# Mutating a nanobody against an Acuticoccus PaaI family thioesterase

Target, the PaaI family thioesterase from Acuticoccus: MLRFPSSLPDDVIDRLTGLEQLRGIASGEFPMPTMLETLGFRLVEATARTVVLVGAPGENALNPMGKIHGGWAASILDSAMGCAVHATLAPGERFATLELKVNLTRALLPGMEPLTATGTLVSRGRRTAVSEAKLVGADGKTYAAGSSTCMILPPEPAR

Starting nanobody, numbered sequentially: QVQLVESGGGLVQTGGSLRLSCAASGRTSSIYYMGWFRQAPGKEREFVSSIFLSVGLTFYANSVKGRFTISRDNAKNTVYLQMNSLKAEDTAVYYCAAESLEGAPDSFGDDGAYWGQGTQVTVSS

In silico complex, binder last:
């Protein structure tokens, strides 16, 4: 089924902090990004220190060997790390991901749930931010970990 | 610091029902995720069910799907586990666990979590 969810409206981006925007996404006040719905994970918590996504990959995410594709793990970690940067944004700021690195430490199998991605900010400068995340299963074991570098985009001039 | 107190355990016949409660107290404002684990004698602790408190999203181990239901009452800082159609293999000590966003472990496992003392559930034939 095709889905055409809207992006956050410009007035929301310009008026709310990034943290307020993320809390609206988690509560359902604002639509989830379409990638999250496509891959079957969602944002469930956001604070200034930590963001949490949860997912349950199914048989629609397999690699050729019948395991969950590493790209699914990379996507939920990318989202957690991007959200950790997003949570720091002032009204009108935006960001873009420049680098994503993921290490897959344990094989993921269909039906594992919950898989929890926790993202944290490592550092934020004027133009760049670094974040990290790990993916943990219901058994408490780490299945993947990653780091990301994002560029911070200042508010656009008055429209 | 968070304290978790379980209640509602006991002896029940196969096919019966029990409702477990876990009340959280202390610095509960950062608790975002609560769940139930169980441990039978001689076995490892295993995941049973969990809930993300703000959004109400729930998860279950395959062995309990359709029989157990987790719920929450955020005003009371309490989660419940309704256990129906109980089987002998459900006999275990049931532990409540909670995860915090602040200064606490990242997950129930590797970094630890807040844990209750446990409540015994015994299912007799």
């Amino acid at each position: 089924m095709l889905r055409f969810p809207s992006s956050l409206p410009d007035d929301v981006i310009d008026r709310l902090t990034g943290l307020e925007q993320l809390r609206g996404i988690a509560s359902g006040e604002f639509p989830m990004p379409t990638m999250l719905e496509t891959l079957g994970f969602r944002l469930v918590e956001a604070t200034a220190r930590t963001v949490v996504l949860v997912g349950a990959p199914g048989e629609n995410a397999l690699n050729p060997m019948g395991k969950i594709h590493g790209g699914w793990a990379a996507s939920i970690l990318d989202s957690a790390m991007g959200c950790a940067v997003h949570a720091t944004l002032a009204p009108g700021e935006r960001f873009a991901t420049l680098e994503l690195k993921v290490n897959l430490t344990r094989a993921l199998l269909p039906g594992m749930e919950p898989l929890t991605a926790t993202g944290t900010l490592v550092s934020r400068g004027r133009r760049t931010a670094v974040s990290e995340a790990k993916l943990v299963g219901a058994d408490g074991k780490t299945y993947a970990a990653g780091s990301s570098t994002c560029m911070i985009l200042p508010p656009e001039p008055a429209r | 610091q968070v304290q978790l107190v379980e209640s509602g355990g006991g002896l029940v016949q196969t096919g019966g029902s029990l409702r477990l409660s876990c009340a959280a107290s202390g610095r509960t404002s950062s608790i975002y995720y609560m769940g139930w684990f169980r441990q039978a004698p001689g076995k490892e602790r295993e995941f049973v069910s969990s809930i993300f408190l703000s959004v109400g999203l729930t998860f279950y181990a395959n062995s309990v799907k359709g029989r157990f239901t987790i719920s929450r009452d955020n005003a009371k800082n309490t989660v419940y586990l309704q256990m129906n159609s109980l089987k002998a293999e459900d006999t275990a000590v049931y532990y409540c666990a909670a995860e915090s966003l602040e200064g606490a472990p990242d997950s129930f496992g590797d970094d630890g979590a807040y844990w209750g003392q446990g409540t015994q559930v015994t299912v007799s034939s």

All structures and binding changes here were computed with a prediction model, not measured.

## G103N and D106N

Both mutations were in the nanobody's CDR3, where G103 had no steady target contact and D106 formed a salt bridge with target K134. Predicted binding was stronger, and this mutant became the current lead.

N103 stayed free and N106 only brushed target K134, V136 and G140, while binder P105 settled against target T118. The salt bridge was apparently dispensable, perhaps because the loop now sat better.

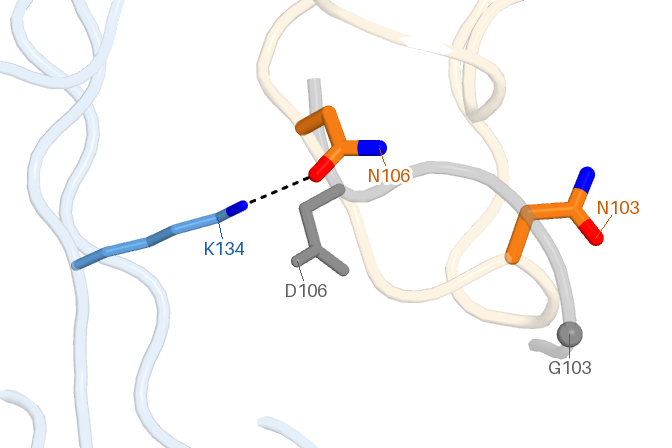
D106N and G103N are shown with target K134, with old side chains in gray, new ones in orange and target residues in blue. The close-ups each come from a single predicted structure, whose polar contacts are dashed; the text counts only contacts that most of the models share.

## D110G

In the current lead, D110 of CDR3 had no stable partner on the target. Glycine there was predicted to help and was kept.

G110 merely grazed target G140, but binder N106 gained hydrogen bonds to target T118 and the K134 backbone, and packed against T118. The benefit was probably indirect, from added flexibility or the removal of a charge.

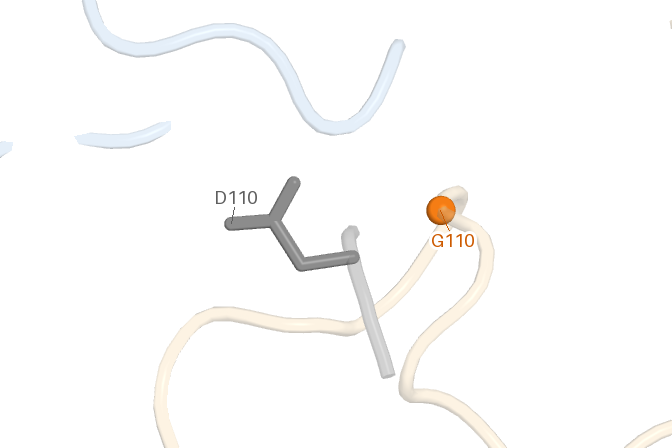
D110G is shown with the old binder laid onto the new pose and no target residue near enough to draw.

## S50H and F59R

In CDR2, S50 lightly touched target P114, while F59 lay against target V54, E113 and P114. Computed binding went down, so the lead stood.

The nanobody docked differently, with H50 hydrogen-bonding to target E45 and R59 forming a salt bridge with it. These polar contacts apparently did not make up for the original aromatic packing.

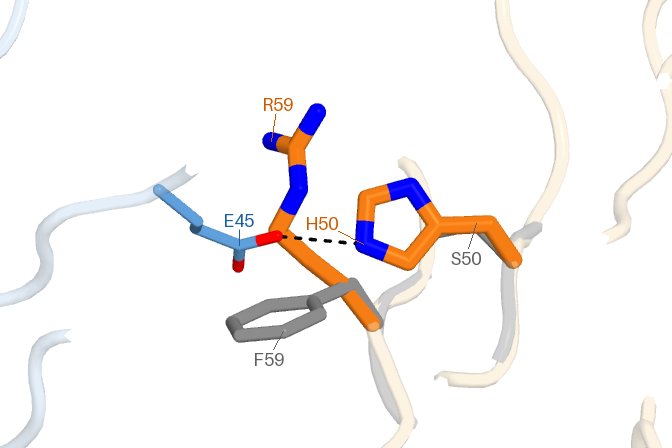
F59R and S50H are shown with target E45, the old binder overlaid on the new pose.

## P105K and F108Y

These CDR3 residues made only glancing contacts, P105 with target T50 and T118, and F108 with target G137, A138 and G140. The pair was predicted to weaken binding sharply and was dropped.

K105 found no steady partner, and Y108 skimmed target V136 and G140. Binder N106 lost its hydrogen bonds and packing, suggesting that the loop had been disturbed.

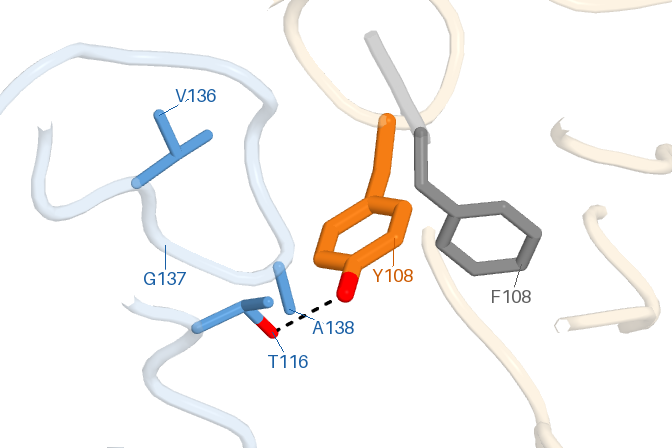
F108Y is shown beside target T116, V136, G137 and A138.

## E99N, P105A and S107G

Within CDR3, E99 and S107 lacked steady contacts, and P105 just reached target T50 and T118. Together these mutations were expected to help, making this the current lead.

A105 packed against target T118, and the backbone of binder A104 hydrogen-bonded to it, replacing the contacts made by N106. G107 brushed target V136, while N99 stayed free. Smaller residues may have let the loop lie closer to the target strand, though no single mutation could be credited.

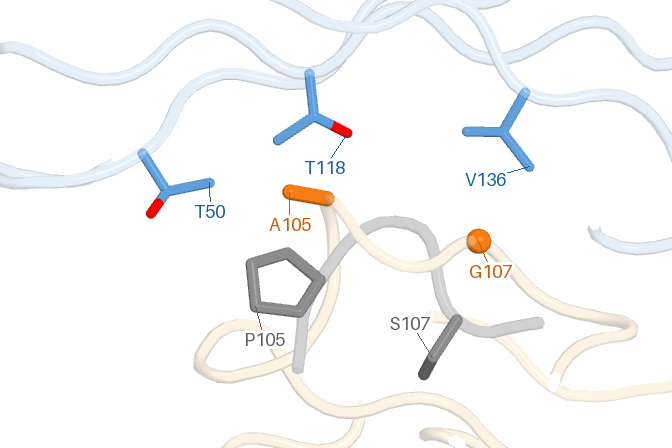
P105A and S107G are shown with target T50, T118 and V136.

## F52Y, L57R and A104D

In CDR2, F52 rested on target V44 and V54, and L57 on target R42. A104 supplied CDR3's backbone hydrogen bond to target T118. Predicted binding was far weaker, and the mutant was discarded.

No reliable pose emerged, so contacts could not explain the loss. Plausible causes included a hydroxyl among valines, an arginine facing another arginine, and a charge pressed against the strand.

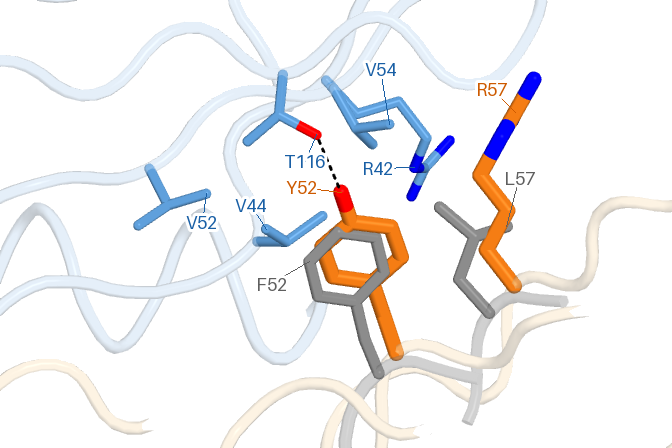
F52Y and L57R are shown with target R42, V44, V52, V54 and T116.

## Y32R, Y33A and S54D

CDR1's Y32 packed against target E45 and V52, and Y33 grazed target P114 and T116. S54 in CDR2 hydrogen-bonded to target E45. This combination was predicted to be very harmful and was not kept.

R32 formed a salt bridge with E45, but D54 placed a negative charge beside that same glutamate. A33 had no steady contact, and the backbone of binder Y60 gained a hydrogen bond to target E113. Repulsion and the lost Y32 ring likely outweighed the gains.

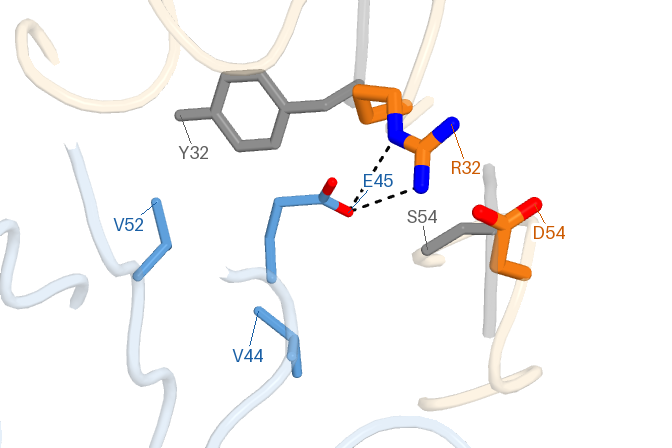
Y32R and S54D are shown with target V44, E45 and V52.

## S54K and A104L

Both original residues made hydrogen bonds, S54 to target E45 and A104, through its backbone, to target T118. Computed binding fell steeply, leaving the lead unchanged.

K54 formed a salt bridge with E45, and binder L104 and L101 both packed on target V52. However, binder Y32 lost V52 and binder V55 lost target V44. The larger side chains may have crowded out packing that mattered more.

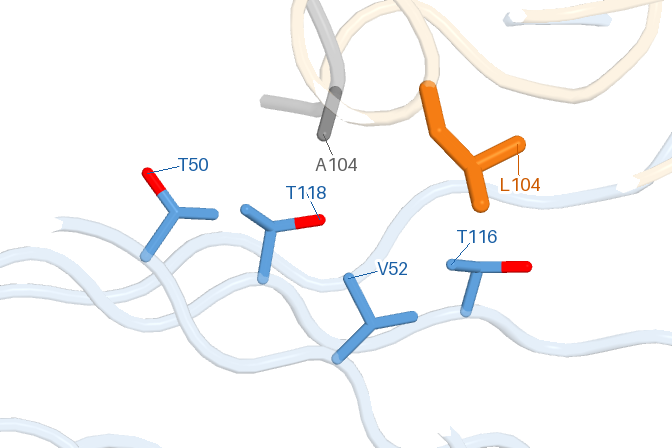
A104L is shown among target T50, V52, T116 and T118.

## Y33L and S50L

Y33 in CDR1 and S50 in CDR2 both sat at the fringe of target P114, with Y33 also brushing target T116. Predicted binding strengthened, and both mutations were carried forward.

L50 packed against P114, L33 made no steady contact, and binder S54 gained a hydrogen bond to the backbone of target V44. Leucine suits proline's nonpolar ring, although removing the bulky tyrosine may also have contributed.

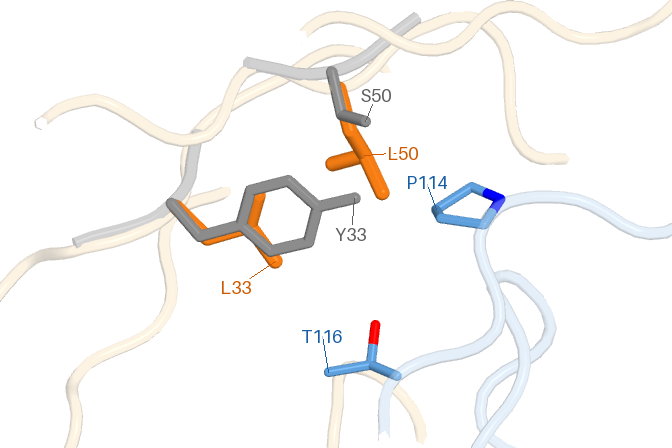
S50L and Y33L are shown with target P114 and T116.

## Y32S and A104V

Y32 covered target E45 and V52, while A104 now both packed on target T118 and hydrogen-bonded to it. Replacing them was expected to hurt badly, so the lead stayed.

S32 had no lasting contact, V104 lay against target V52 and T116 instead of T118, and binder S54 lost its bond to target V44. Serine was probably too small to replace the ring, and the branched valine may have shifted CDR3.

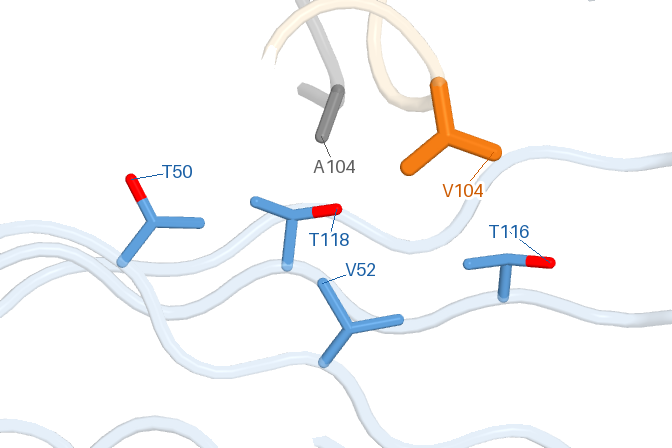
A104V is shown with target T50, V52, T116 and T118.

## F52D and L101D

F52 in CDR2 sat on target V44 and V54, and L101 in CDR3 leaned on target E45. With two aspartates, computed binding dropped far below the current lead's.

The model could not place this mutant confidently. On chemistry alone, burying one carboxylate against valines and setting another beside a glutamate would both be costly.

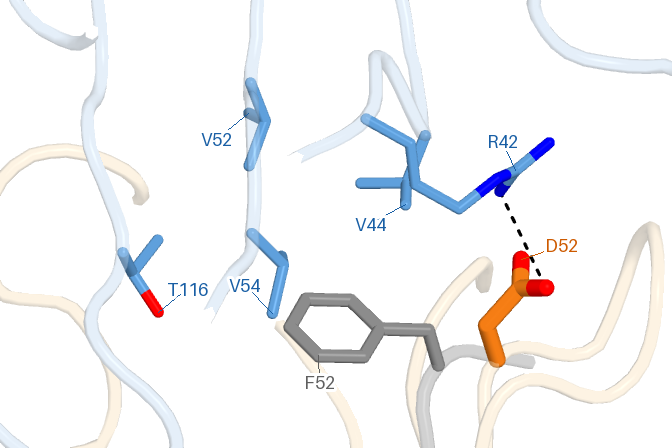
F52D is shown with target R42, V44, V52, V54 and T116.

## V55A, L101M and N106I

V55 in CDR2 packed against target V44. In CDR3, L101 contacted target E45, and N106 skimmed target K134, V136 and G140. The trio was predicted to weaken binding and was set aside.

M101 spread across target E45, T47, T50 and V52, but A55 only grazed target A26 and I106 remained peripheral. Binder S54 lost its hydrogen bonds, and A105 came off target T118. Broader contact at one position apparently did not repay those losses.

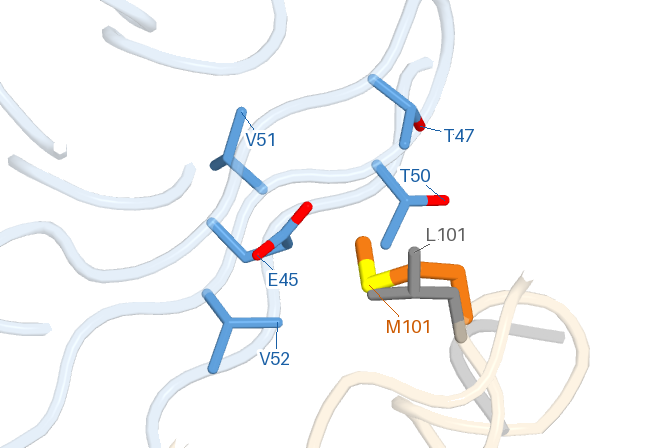
L101M is shown with target E45, T47, T50, V51 and V52.

## A104L and A105Y

Both CDR3 alanines packed on target T118, with A104 adding its backbone hydrogen bond. Predicted binding became much weaker, and the alanines were retained.

L104 kept that bond and reached target T50 and V52, while Y105 lay against target T118, A133 and K134. These contacts did not explain the drop, though every mutant that enlarged A104 had fared poorly, hinting at limited room.

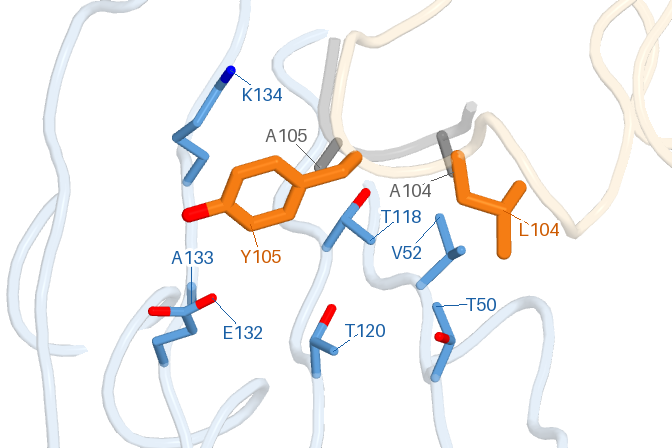
A105Y and A104L are shown with target residues including T50, V52, T118 and K134.

## Y32P

This mutation alone removed the CDR1 tyrosine that lay across target E45 and V52. It was predicted to be strongly harmful and was rejected.

P32 still touched E45 but not V52. Binder L50 lost target P114, while L101 gained target T47. The tyrosine's reach probably mattered, consistent with the arginine and serine mutants, although proline could also have reshaped the loop.

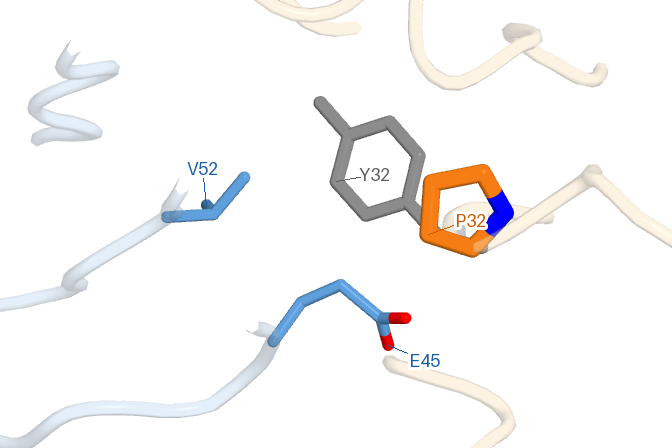
Y32P is shown with target E45 and V52.

## F59R

F59 in CDR2, packed against target V54, E113 and P114, was this time changed on its own. Computed binding went down, and phenylalanine stayed.

R59 packed on E113 and formed a salt bridge with it, but gave up V54 and P114. Binder K65 lost its own bridge to E113, and S54 its bond to target V44. Arginine seemed to trade one salt bridge for another while sacrificing nonpolar contact.

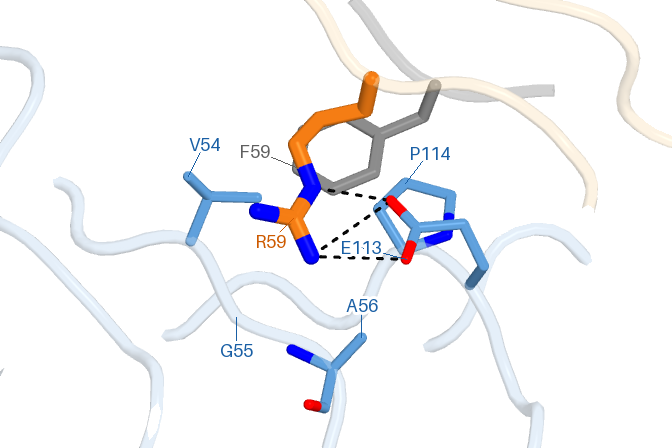
F59R is shown with target V54, G55, A56, E113 and P114.

## F59L and L101P

F59 spanned target V54, E113 and P114, and L101 rested against target E45. Changing both was expected to hurt greatly, and neither mutation was adopted.

There was no dependable pose to interpret. Leucine may have covered less of the patch than phenylalanine, and proline may have distorted CDR3.

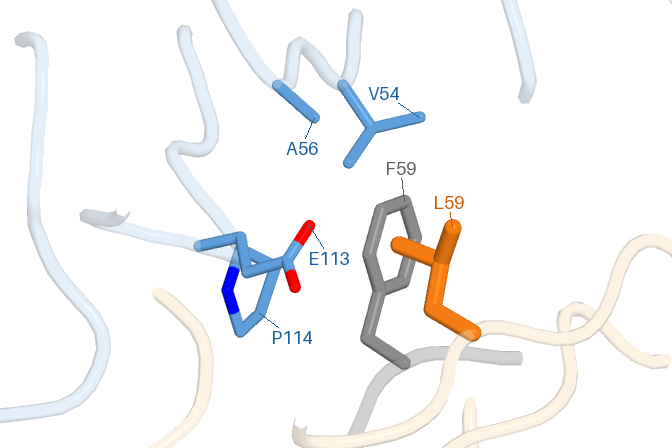
F59L is shown with target V54, A56, E113 and P114.

## The final design and what this target wants

The best design combined Y33L, S50L, E99N, G103N, P105A, D106N, S107G and D110G. Its interface was confidently modelled, and its predicted binding was far stronger than the starting nanobody's.

Final sequence: QVQLVESGGGLVQTGGSLRLSCAASGRTSSIYLMGWFRQAPGKEREFVSLIFLSVGLTFYANSVKGRFTISRDNAKNTVYLQMNSLKAEDTAVYYCAANSLENAANGFGGDGAYWGQGTQVTVSS

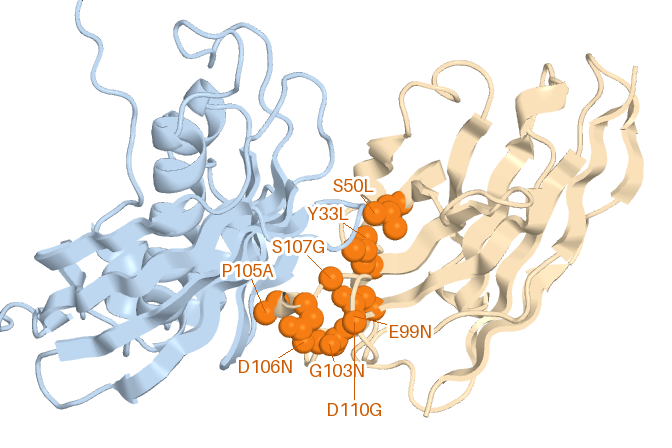
The final complex is shown with the target in pale blue, the binder in pale orange and mutated side chains as orange spheres.

The predictions favored aromatic and nonpolar side chains across the target's strands and adjoining loops. Binder Y32 covered target E45 and V52, F52 covered target V44 and V54, and F59 covered target V54, E113 and P114. Single mutants supported Y32 and F59 most directly. Around them, binder F47 and L50 met target P114, V55 met target V44, L57 met target R42, and L101 met target E45.

Elsewhere, the favored design used a small, neutral S54 to hydrogen-bond to target E45 and the V44 backbone, and K65 to pair with target E113. CDR3 did best with fewer acidic residues and with small A104 and A105 lying against target T118.

The predictions argued against trading aromatic packing for salt bridges, placing acids near target E45 or the valines, and enlarging binder position 104, though most of that evidence came from combined mutations. New contacts tended not to improve predicted binding when they came at the expense of the existing CDR1 and CDR2 packing.